Biochemist: What is the target, and where does the antibody sit on it?

Structural biologist: It is a phospholipase A2 from Anatidae, the duck family. The site is largely helical, with adjoining loops, and mixes leucines with lysines and arginines. The structures and binding changes I describe are computational predictions, not experimental observations.

Biochemist: Here are the sequences, numbered sequentially along each chain rather than by an antibody scheme.

Target: MNSLLVLALLPADFPPGSSLAGGNLWDLQKMLTKVTGRNAILYYSFYGCYCGLGGRGRPKDATDRCCQLHDTCYDGLLRHGCDAKKQRYRYSWHGGSPTCHRDSWCAQLSCECDRSLGLCLRSSRRSYSKRYRLYPRYRCR

Starting antibody Fv: VH: EVQLVESGGGLVQPGGSLRLSCAASGYTFDDYFVHWVRQAPGKGLEWIGGILPDLGLTIFSPKFKGRFTISADTSKNTAYLQMNSLRAEDTAVYYCARLDDYGYFAYWGQGTLVTVSS VL: DIQMTQSPSSLSASVGDRVTITCRASSSVDDLWFHWYQQKPGKAPKLLIYSADNLQSGVPSRFSGSRSGTDFTLTISSLQPEDFATYYCQQNDESGLMATFGQGTKVEIK

The predicted pose of the binder on its target:
């Protein structure tokens, strides 16, 4: 019920030309979509215990473990003064994977966190389970 | 092998109602948005809205929000466009199309003509 | 609110001509969310190019897509008789779920 309300609001409520404050979430979503071949908002925004905002408990599967590692990656950057959730970056494609451009320390490492997530999710696609796509977070212990 | 087939078009008077159907086959109906796109005679393509059948989640172009209703029956692999209070400017060919994960439409129905005329 | 200006609105060309159609976005658009379609009279649109420059399976290699800044371009390197049609650009919002079409470019026989 609550997941349907959140999904119903995403496309209609987003302003045109996304602000810089929200820019990295859109960079992440677009990179993950390119790398995995699946719309990242639909497949990964609420997956398991770690895919999406925050998380706790035991990850449900390989896909969820990818997101757990990414959360850890972002937390490490934040401890050193880099808010990866708000950091814009640039990348290019080489051989079907992203290559992060040289940039500020925070931009480059934020991109590397996201690149690692995308590749991890792609390698875990075989075990992806629809039963975890809209997983209630209260079940995460 | 993916197929979408529209039906339910026809002649209707202004102020009338019509329900269009989009029968889908050859893929997992629940997993993809089905969108409605219309085209007035001699005019361009106009996106109306869509539904993700698994969740019953609907989205609409701002122009059509509140004007039409979109629904789906997962047991019949069919999406519906309910149109009420129809006006002459709603005369168009109505297509259903499946939204791919990269945001494009590779699979379309053949279209069904709706004519709103006295 | 995403706006696109597709140009020209129509053109006349001969078989063998190089044809270029441009779609200019009013704001920044990721290549991922930009696509091109061909439509012949009485038929549904047919996907040609997805994500700016990826050729859809079964589409002849004379079709190509490119981008320069906010300008996306569809090119037909050597126009064939079956290419006389109307062409549309399409983009999505940042979520990839909503769509907007350009107004179309009609390619006619000279």
């Amino acid at each position: 019920m609550n997941s349907l309300l959140v999904l119903a609001l995403l496309p209609a409520d987003f302003p045109p030309g996304s602000s810089l404050a929200g820019g990295n979430l859109w960079d992440l979503q677009k990179m993950l979509t390119k790398v995995t071949g699946r719309n990242a908002i639909l497949y990964y925004s609420f997956y398991g215990c770690y895919c999406g905002l925050g998380g706790r408990g035991r990850p449900k599967d390989a896909t969820d473990r990818c997101c757990q590692l990414h959360d850890t990656c972002y937390d490490g950057l934040l401890r050193h003064g880099c808010d990866a959730k708000k950091q814009r970056y640039r990348y290019s494609w080489h051989g079907g994977s992203p290559t992060c451009h040289r940039d500020s320390w925070c931009a480059q490492l934020s991109c590397e966190c996201d690149r690692s997530l995308g590749l991890c999710l792609r390698s875990s696609r075989r075990s992806y389970s629809k039963r975890y796509r809209l997983y209630p977070r209260y079940r995460c212990r | 092998e993916v197929q979408l087939v529209e039906s339910g078009g026809g002649l209707v008077q202004p102020g009338g109602s019509l329900r269009l159907s989009c029968a889908a086959s050859g893929y997992t109906f629940d997993d993809y948005f089905v969108h409605w796109v219309r085209q007035a005679p001699g005019k361009g393509l106009e996106w109306i809205g869509g539904i993700l059948p698994d969740l019953g989640l609907t989205i609409f172009s701002p122009k059509f929000k509140g004007r039409f209703t979109i629904s789906a029956d997962t047991s019949k692999n069919t999406a519906y466009l309910q149109m009420n209070s129809l006006r002459a400017e709603d005369t168009a060919v109505y297509y259903c199309a499946r939204l791919d994960d990269y945001g494009y439409f590779a699979y379309w129905g053949q279209g069904t003509l709706v004519t709103v005329s006295s | 609110d995403i706006q696109m200006t597709q140009s020209p609105s129509s053109l006349s060309a001969s078989v063998g001509d190089r044809v270029t159609i441009t779609c200019r976005a009013s704001s920044s658009v990721d290549d991922l969310w930009f696509h091109w379609y061909q439509q012949k009279p009485g038929k549904a649109p047919k996907l040609l190019i997805y994500s700016a420059d990826n050729l859809q399976s079964g589409v002849p290699s004379r079709f190509s897509g490119s981008r320069s800044g906010t300008d996306f371009t569809l090119t037909i390197s050597s126009l064939q008789p079956e290419d006389f049609a109307t062409y549309y650009c399409q983009q999505n919002d940042e979520s990839g779920l909503m769509a907007t079409f350009g107004q179309g470019t009609k390619v006619e026989i000279k």

What does heavy-chain Leu55→Ile do, in CDR-H2?

Structural biologist: It is predicted to be neutral. Both side chains rest against target Leu134, so this hydrophobic contact seems to tolerate different branching. The parent sequence keeps leucine.

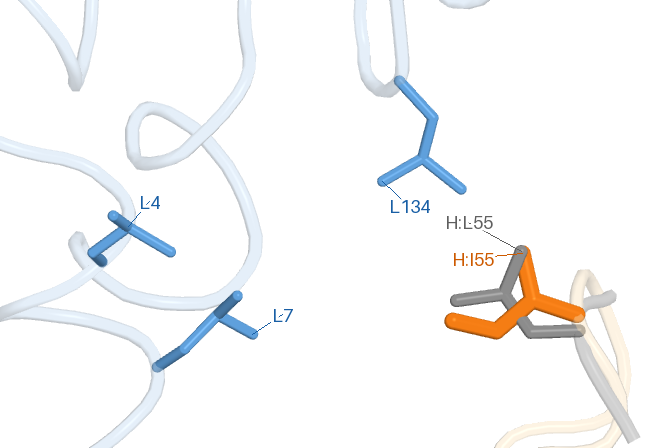
Heavy-chain Leu55→Ile near target Leu4, Leu7 and Leu134, with the old side chain gray, the new one orange and target residues blue. Dashes in these pictures mark polar contacts in a single prediction; the text goes by what most predictions agree on, which may be fewer bonds.

Biochemist: And heavy-chain Asp101→Tyr, in CDR-H3?

Structural biologist: Computed binding goes down sharply. The aspartate lies against target Arg38 and Asn39 and hydrogen-bonds to the Asn39 backbone. The mutant has no reliable pose, but I infer that a bulky ring is a poor substitute for a compact, negative hydrogen-bond acceptor here. Asp101 stays.

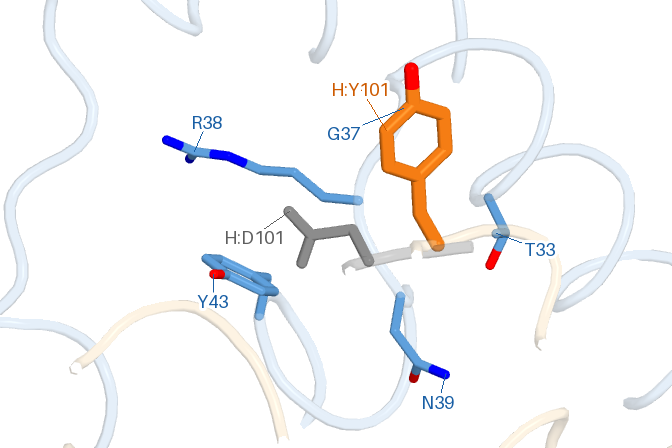
Heavy-chain Asp101→Tyr with target Thr33, Gly37, Arg38, Asn39 and Tyr43.

Biochemist: What about its neighbor, heavy-chain Tyr102→Phe?

Structural biologist: Predicted binding is improved. Tyrosine contacts target Thr33, Lys34 and Gly37, with a hydrogen bond to the Lys34 backbone. Phenylalanine keeps Thr33 and Gly37 but gives up Lys34, while heavy-chain Leu57 gains a contact with target Leu10. Perhaps the ring is what matters, and the hydroxyl does not repay the cost of shedding its water. This mutant becomes the parent sequence.

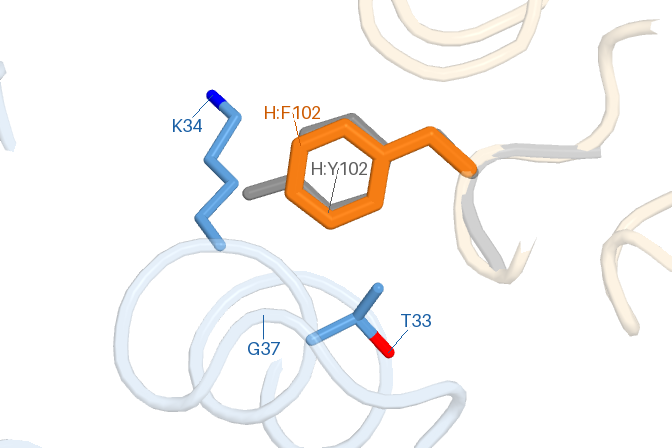
Heavy-chain Tyr102→Phe with target Thr33, Lys34 and Gly37.

Biochemist: How does light-chain Leu32→Val fare, in CDR-L1?

Structural biologist: It is predicted to diminish binding. Leucine spans target Lys30, Thr33 and Lys34, whereas valine reaches only Lys34. Lysines have long hydrocarbon stems, and the shorter side chain probably covers too little of them. Leucine is retained.

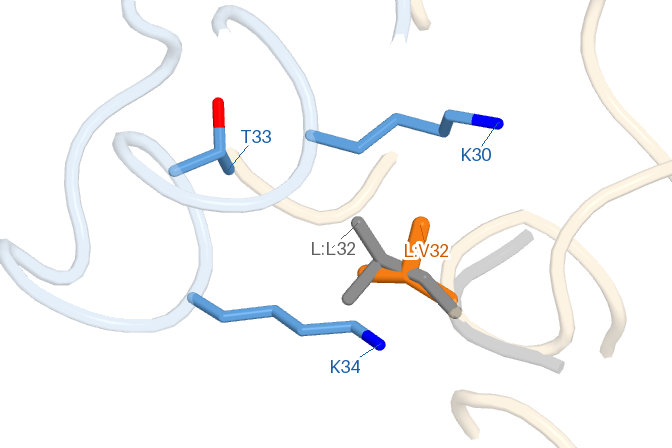
Light-chain Leu32→Val with target Lys30, Thr33 and Lys34.

Biochemist: What happens with heavy-chain Tyr32→Asp, in CDR-H1?

Structural biologist: Predicted binding is essentially unchanged. Neither residue keeps a steady contact with the target, which may be why such different chemistry matters so little. Tyrosine stays.

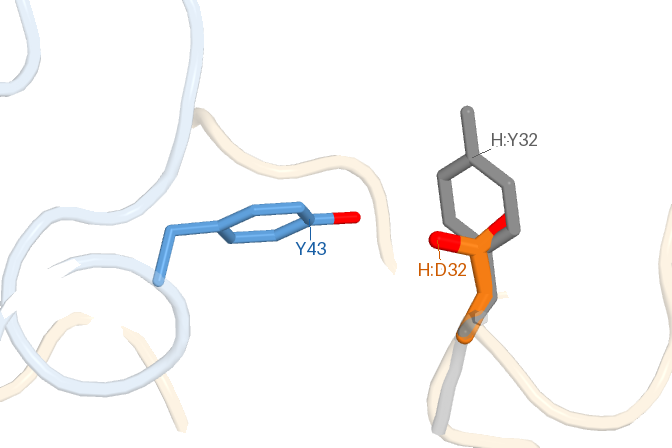
Heavy-chain Tyr32→Asp with target Tyr43.

Biochemist: And the reverse change next door, heavy-chain Asp31→Tyr?

Structural biologist: That is predicted to be deleterious. The aspartate forms a salt bridge with target Lys130. Tyrosine leans on Lys130 and Arg133, but that packing apparently cannot replace the charge pair, so the parent sequence keeps Asp31.

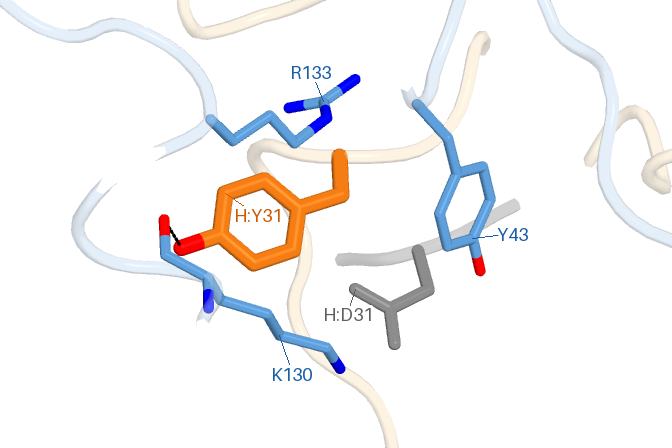
Heavy-chain Asp31→Tyr with target Tyr43, Lys130 and Arg133.

Biochemist: Back in CDR-L1, what does light-chain Asp30→Arg do?

Structural biologist: It is predicted to destabilize the complex severely. Asp30 sits against target Lys30 and forms a salt bridge with it. The mutant cannot be placed with confidence, but arginine would remove that pairing and bring a positive charge toward a lysine. It is not kept.

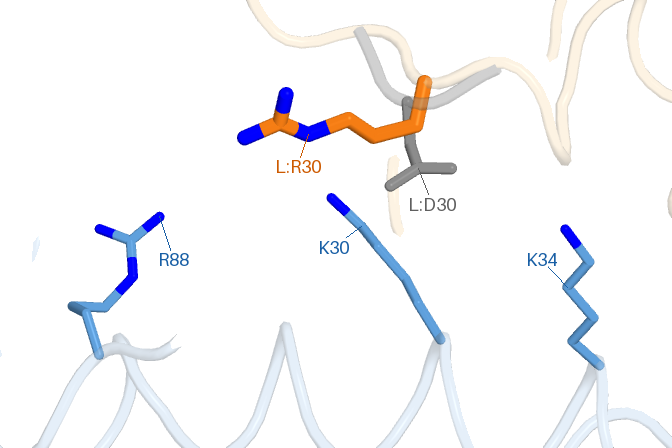
Light-chain Asp30→Arg with target Lys30, Lys34 and Arg88.

Biochemist: What about an uncharged residue there, light-chain Asp30→Ile?

Structural biologist: Predicted binding is again greatly reduced, with no dependable pose. Isoleucine carries no charge, so repulsion alone cannot explain both mutants. Their shared loss of the carboxylate that pairs with target Lys30 is the likelier cause. Aspartate remains.

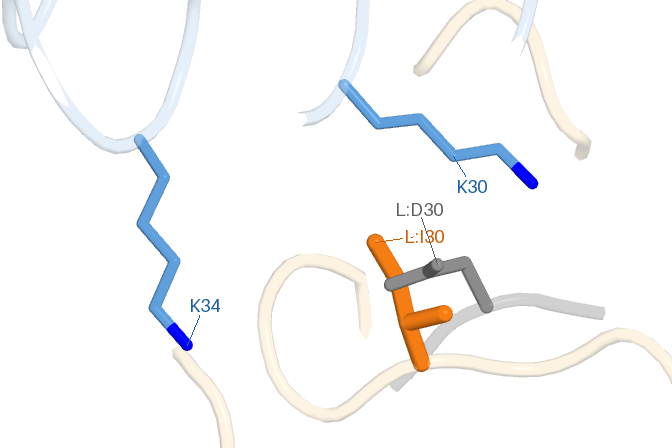
Light-chain Asp30→Ile with target Lys30 and Lys34.

Biochemist: How about light-chain Leu97→Asn, in CDR-L3?

Structural biologist: Computed binding goes down steeply. Leu97 nestles against target Leu42, and the mutant's arrangement is uncertain. Asparagine is roughly similar in shape but polar, which suggests this contact needs a hydrophobic partner. We stay with leucine.

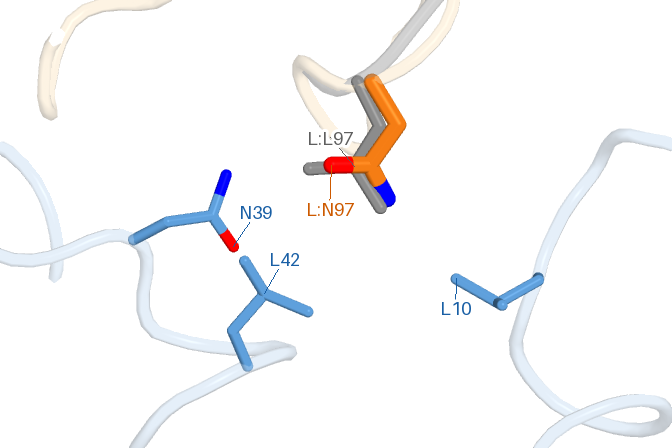
Light-chain Leu97→Asn, laid onto the parent sequence's pose, with target Leu10, Asn39 and Leu42.

Biochemist: What does heavy-chain Leu55→Asp give?

Structural biologist: It is predicted to be strongly deleterious. Leucine contacts target Leu134, and the aspartate mutant yields no trustworthy pose. Since isoleucine is tolerated, the position probably needs nonpolar character more than an exact shape. Leu55 stays.

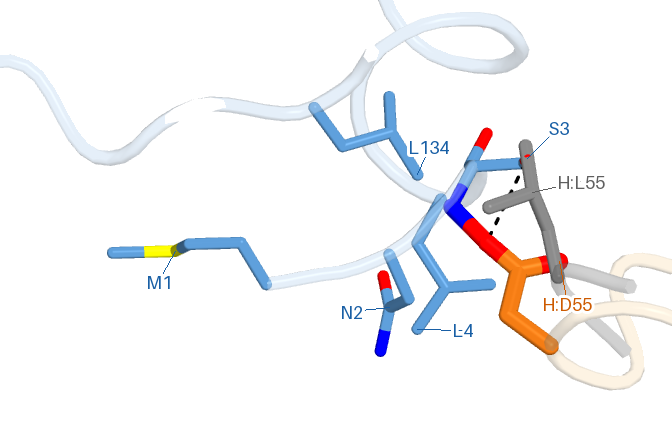
Heavy-chain Leu55→Asp with target Met1, Asn2, Ser3, Leu4 and Leu134.

Biochemist: And light-chain Met98→Tyr, in CDR-L3?

Structural biologist: The change is predicted to be neutral. Methionine lies against target Pro11, which tyrosine only grazes, and heavy-chain Leu57 loses its contact with target Leu10. Neither contact seems decisive, and methionine is retained.

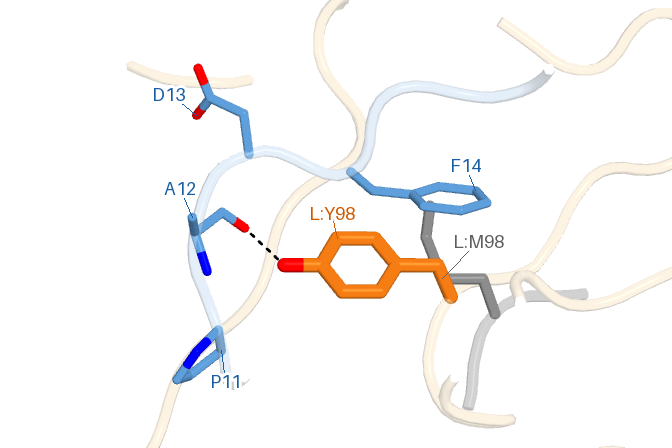
Light-chain Met98→Tyr with target Pro11, Ala12, Asp13 and Phe14.

Biochemist: What of heavy-chain Leu52→Asp, in CDR-H2?

Structural biologist: Predicted binding is greatly reduced. Leu52 is another partner of target Leu42. Without a credible pose for the mutant, I can only infer that a charge is costly beside this nonpolar surface. The parent sequence keeps leucine.

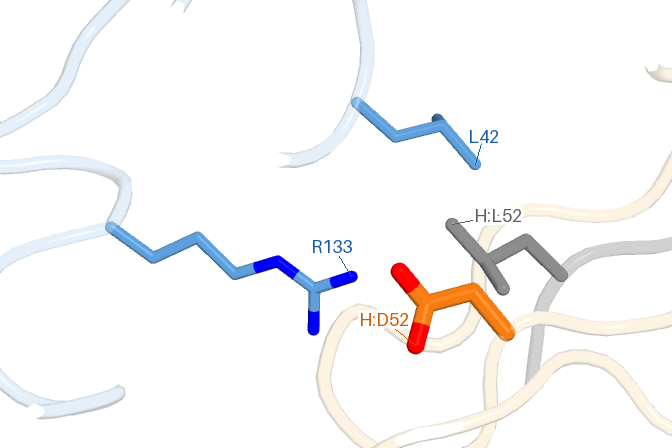
Heavy-chain Leu52→Asp with target Leu42 and Arg133.

Biochemist: How does heavy-chain Phe33→Met turn out, in CDR-H1?

Structural biologist: It is predicted to boost binding. Both residues pack against target Leu42, so the contacts alone do not explain the gain. A flexible methionine may fit around that leucine better than a rigid ring. The change joins heavy-chain Phe102 in the parent sequence.

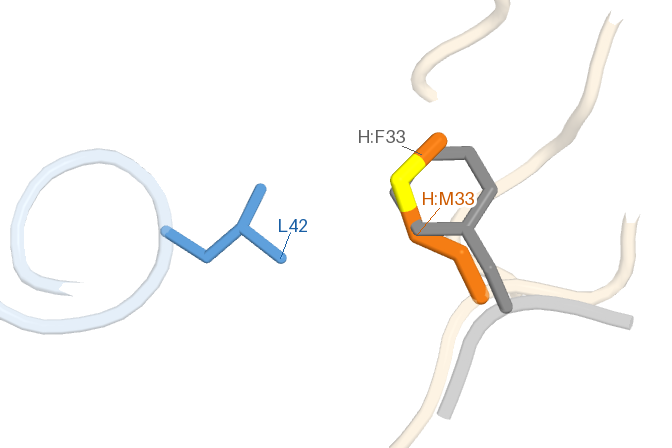
Heavy-chain Phe33→Met with target Leu42.

Biochemist: What about light-chain Glu94→Phe, in CDR-L3?

Structural biologist: Computed binding goes down. Glutamate contacts target Trp26 and forms a salt bridge with target Lys30. Phenylalanine keeps Trp26 but cannot make the bridge, and light-chain Ser95 loses its own contact with Trp26. The charge pair seems worth more than an added aromatic ring, so Glu94 stays.

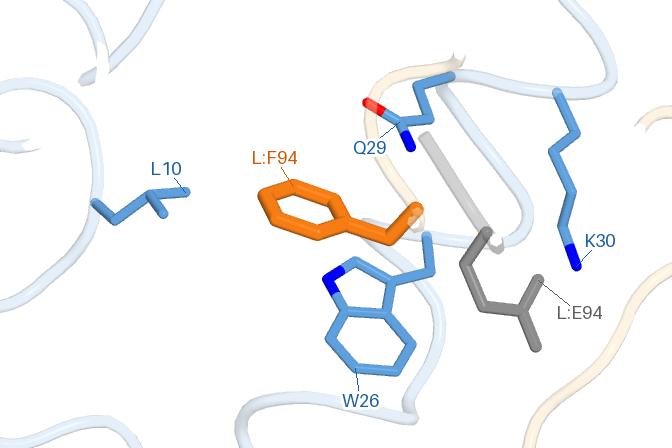
Light-chain Glu94→Phe with target Leu10, Trp26, Gln29 and Lys30.

Biochemist: And light-chain Met98→Arg?

Structural biologist: Predicted binding is about unchanged. In the current parent sequence, Met98 has no persistent target contact, and arginine just brushes target Ala12. Together with the tyrosine mutant, that suggests a permissive position at the rim. Methionine remains.

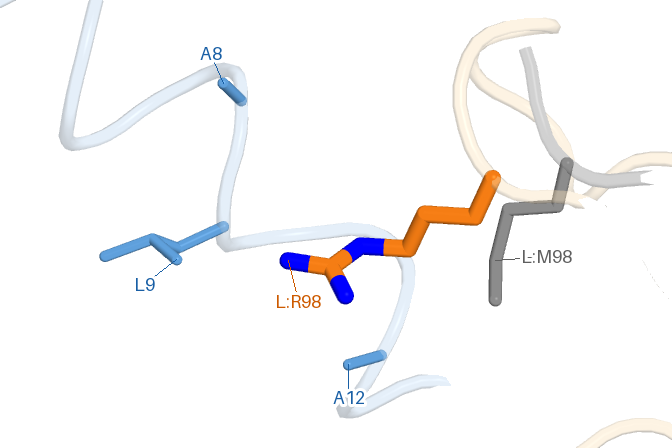
Light-chain Met98→Arg with target Ala8, Leu9 and Ala12.

Biochemist: What does heavy-chain Tyr32→Asp do now that methionine is next to it?

Structural biologist: It is again predicted to be neutral. Tyrosine makes no lasting target contact, and aspartate only skims target Tyr43, apparently too lightly to matter. The change is not adopted.

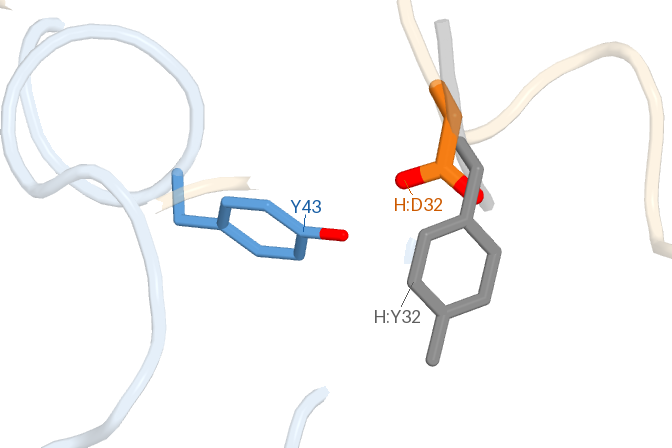
Heavy-chain Tyr32→Asp, in the Met33 background, with target Tyr43.

Biochemist: Which design comes out best overall?

Structural biologist: The one carrying heavy-chain Phe33→Met/Tyr102→Phe, with the light chain unaltered. Its predicted binding is greatly improved over the start, though the modelled interface is only moderately confident.

Final antibody Fv: VH: EVQLVESGGGLVQPGGSLRLSCAASGYTFDDYMVHWVRQAPGKGLEWIGGILPDLGLTIFSPKFKGRFTISADTSKNTAYLQMNSLRAEDTAVYYCARLDDFGYFAYWGQGTLVTVSS VL: DIQMTQSPSSLSASVGDRVTITCRASSSVDDLWFHWYQQKPGKAPKLLIYSADNLQSGVPSRFSGSRSGTDFTLTISSLQPEDFATYYCQQNDESGLMATFGQGTKVEIK

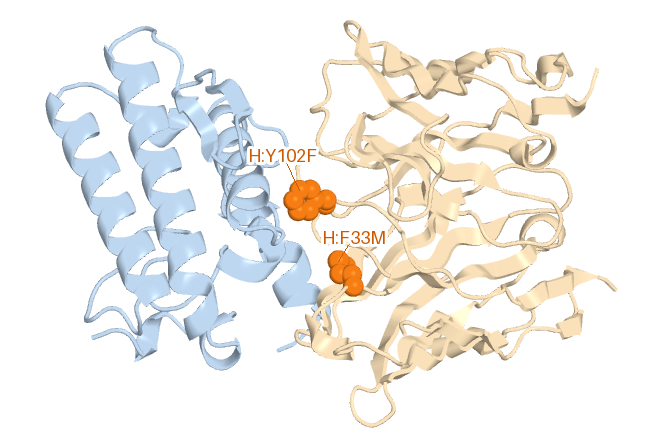
The whole final complex, with the target pale blue, the antibody pale orange and the side chains that differ from the start as orange spheres.

Biochemist: So what does this target want from a binder?

Structural biologist: The predictions favor acidic side chains facing its basic ones: light-chain Asp30 and Glu94 at target Lys30, and heavy-chain Asp31 at Lys130. Heavy-chain Asp54 likewise pairs with Arg133, though no mutant tests it. They also favor a small hydrogen-bond acceptor, heavy-chain Asp101, at the target's Asn39 backbone.

Elsewhere they favor nonpolar side chains: heavy-chain Met33 and light-chain Leu97 on target Leu42, leucine or isoleucine at heavy-chain 55 on Leu134, heavy-chain Phe102 over Thr33 and Gly37, and light-chain Leu32 across Lys30 and Lys34. Leucine is also preferred to aspartate at heavy-chain 52, although it is not among the final model's contacts. Heavy-chain 32 and light-chain 98 appear tolerant.

The predictions argue against trading those acidic residues for hydrophobic or positive ones, shortening light-chain Leu32, and putting polar or charged groups against target Leu42 or Leu134.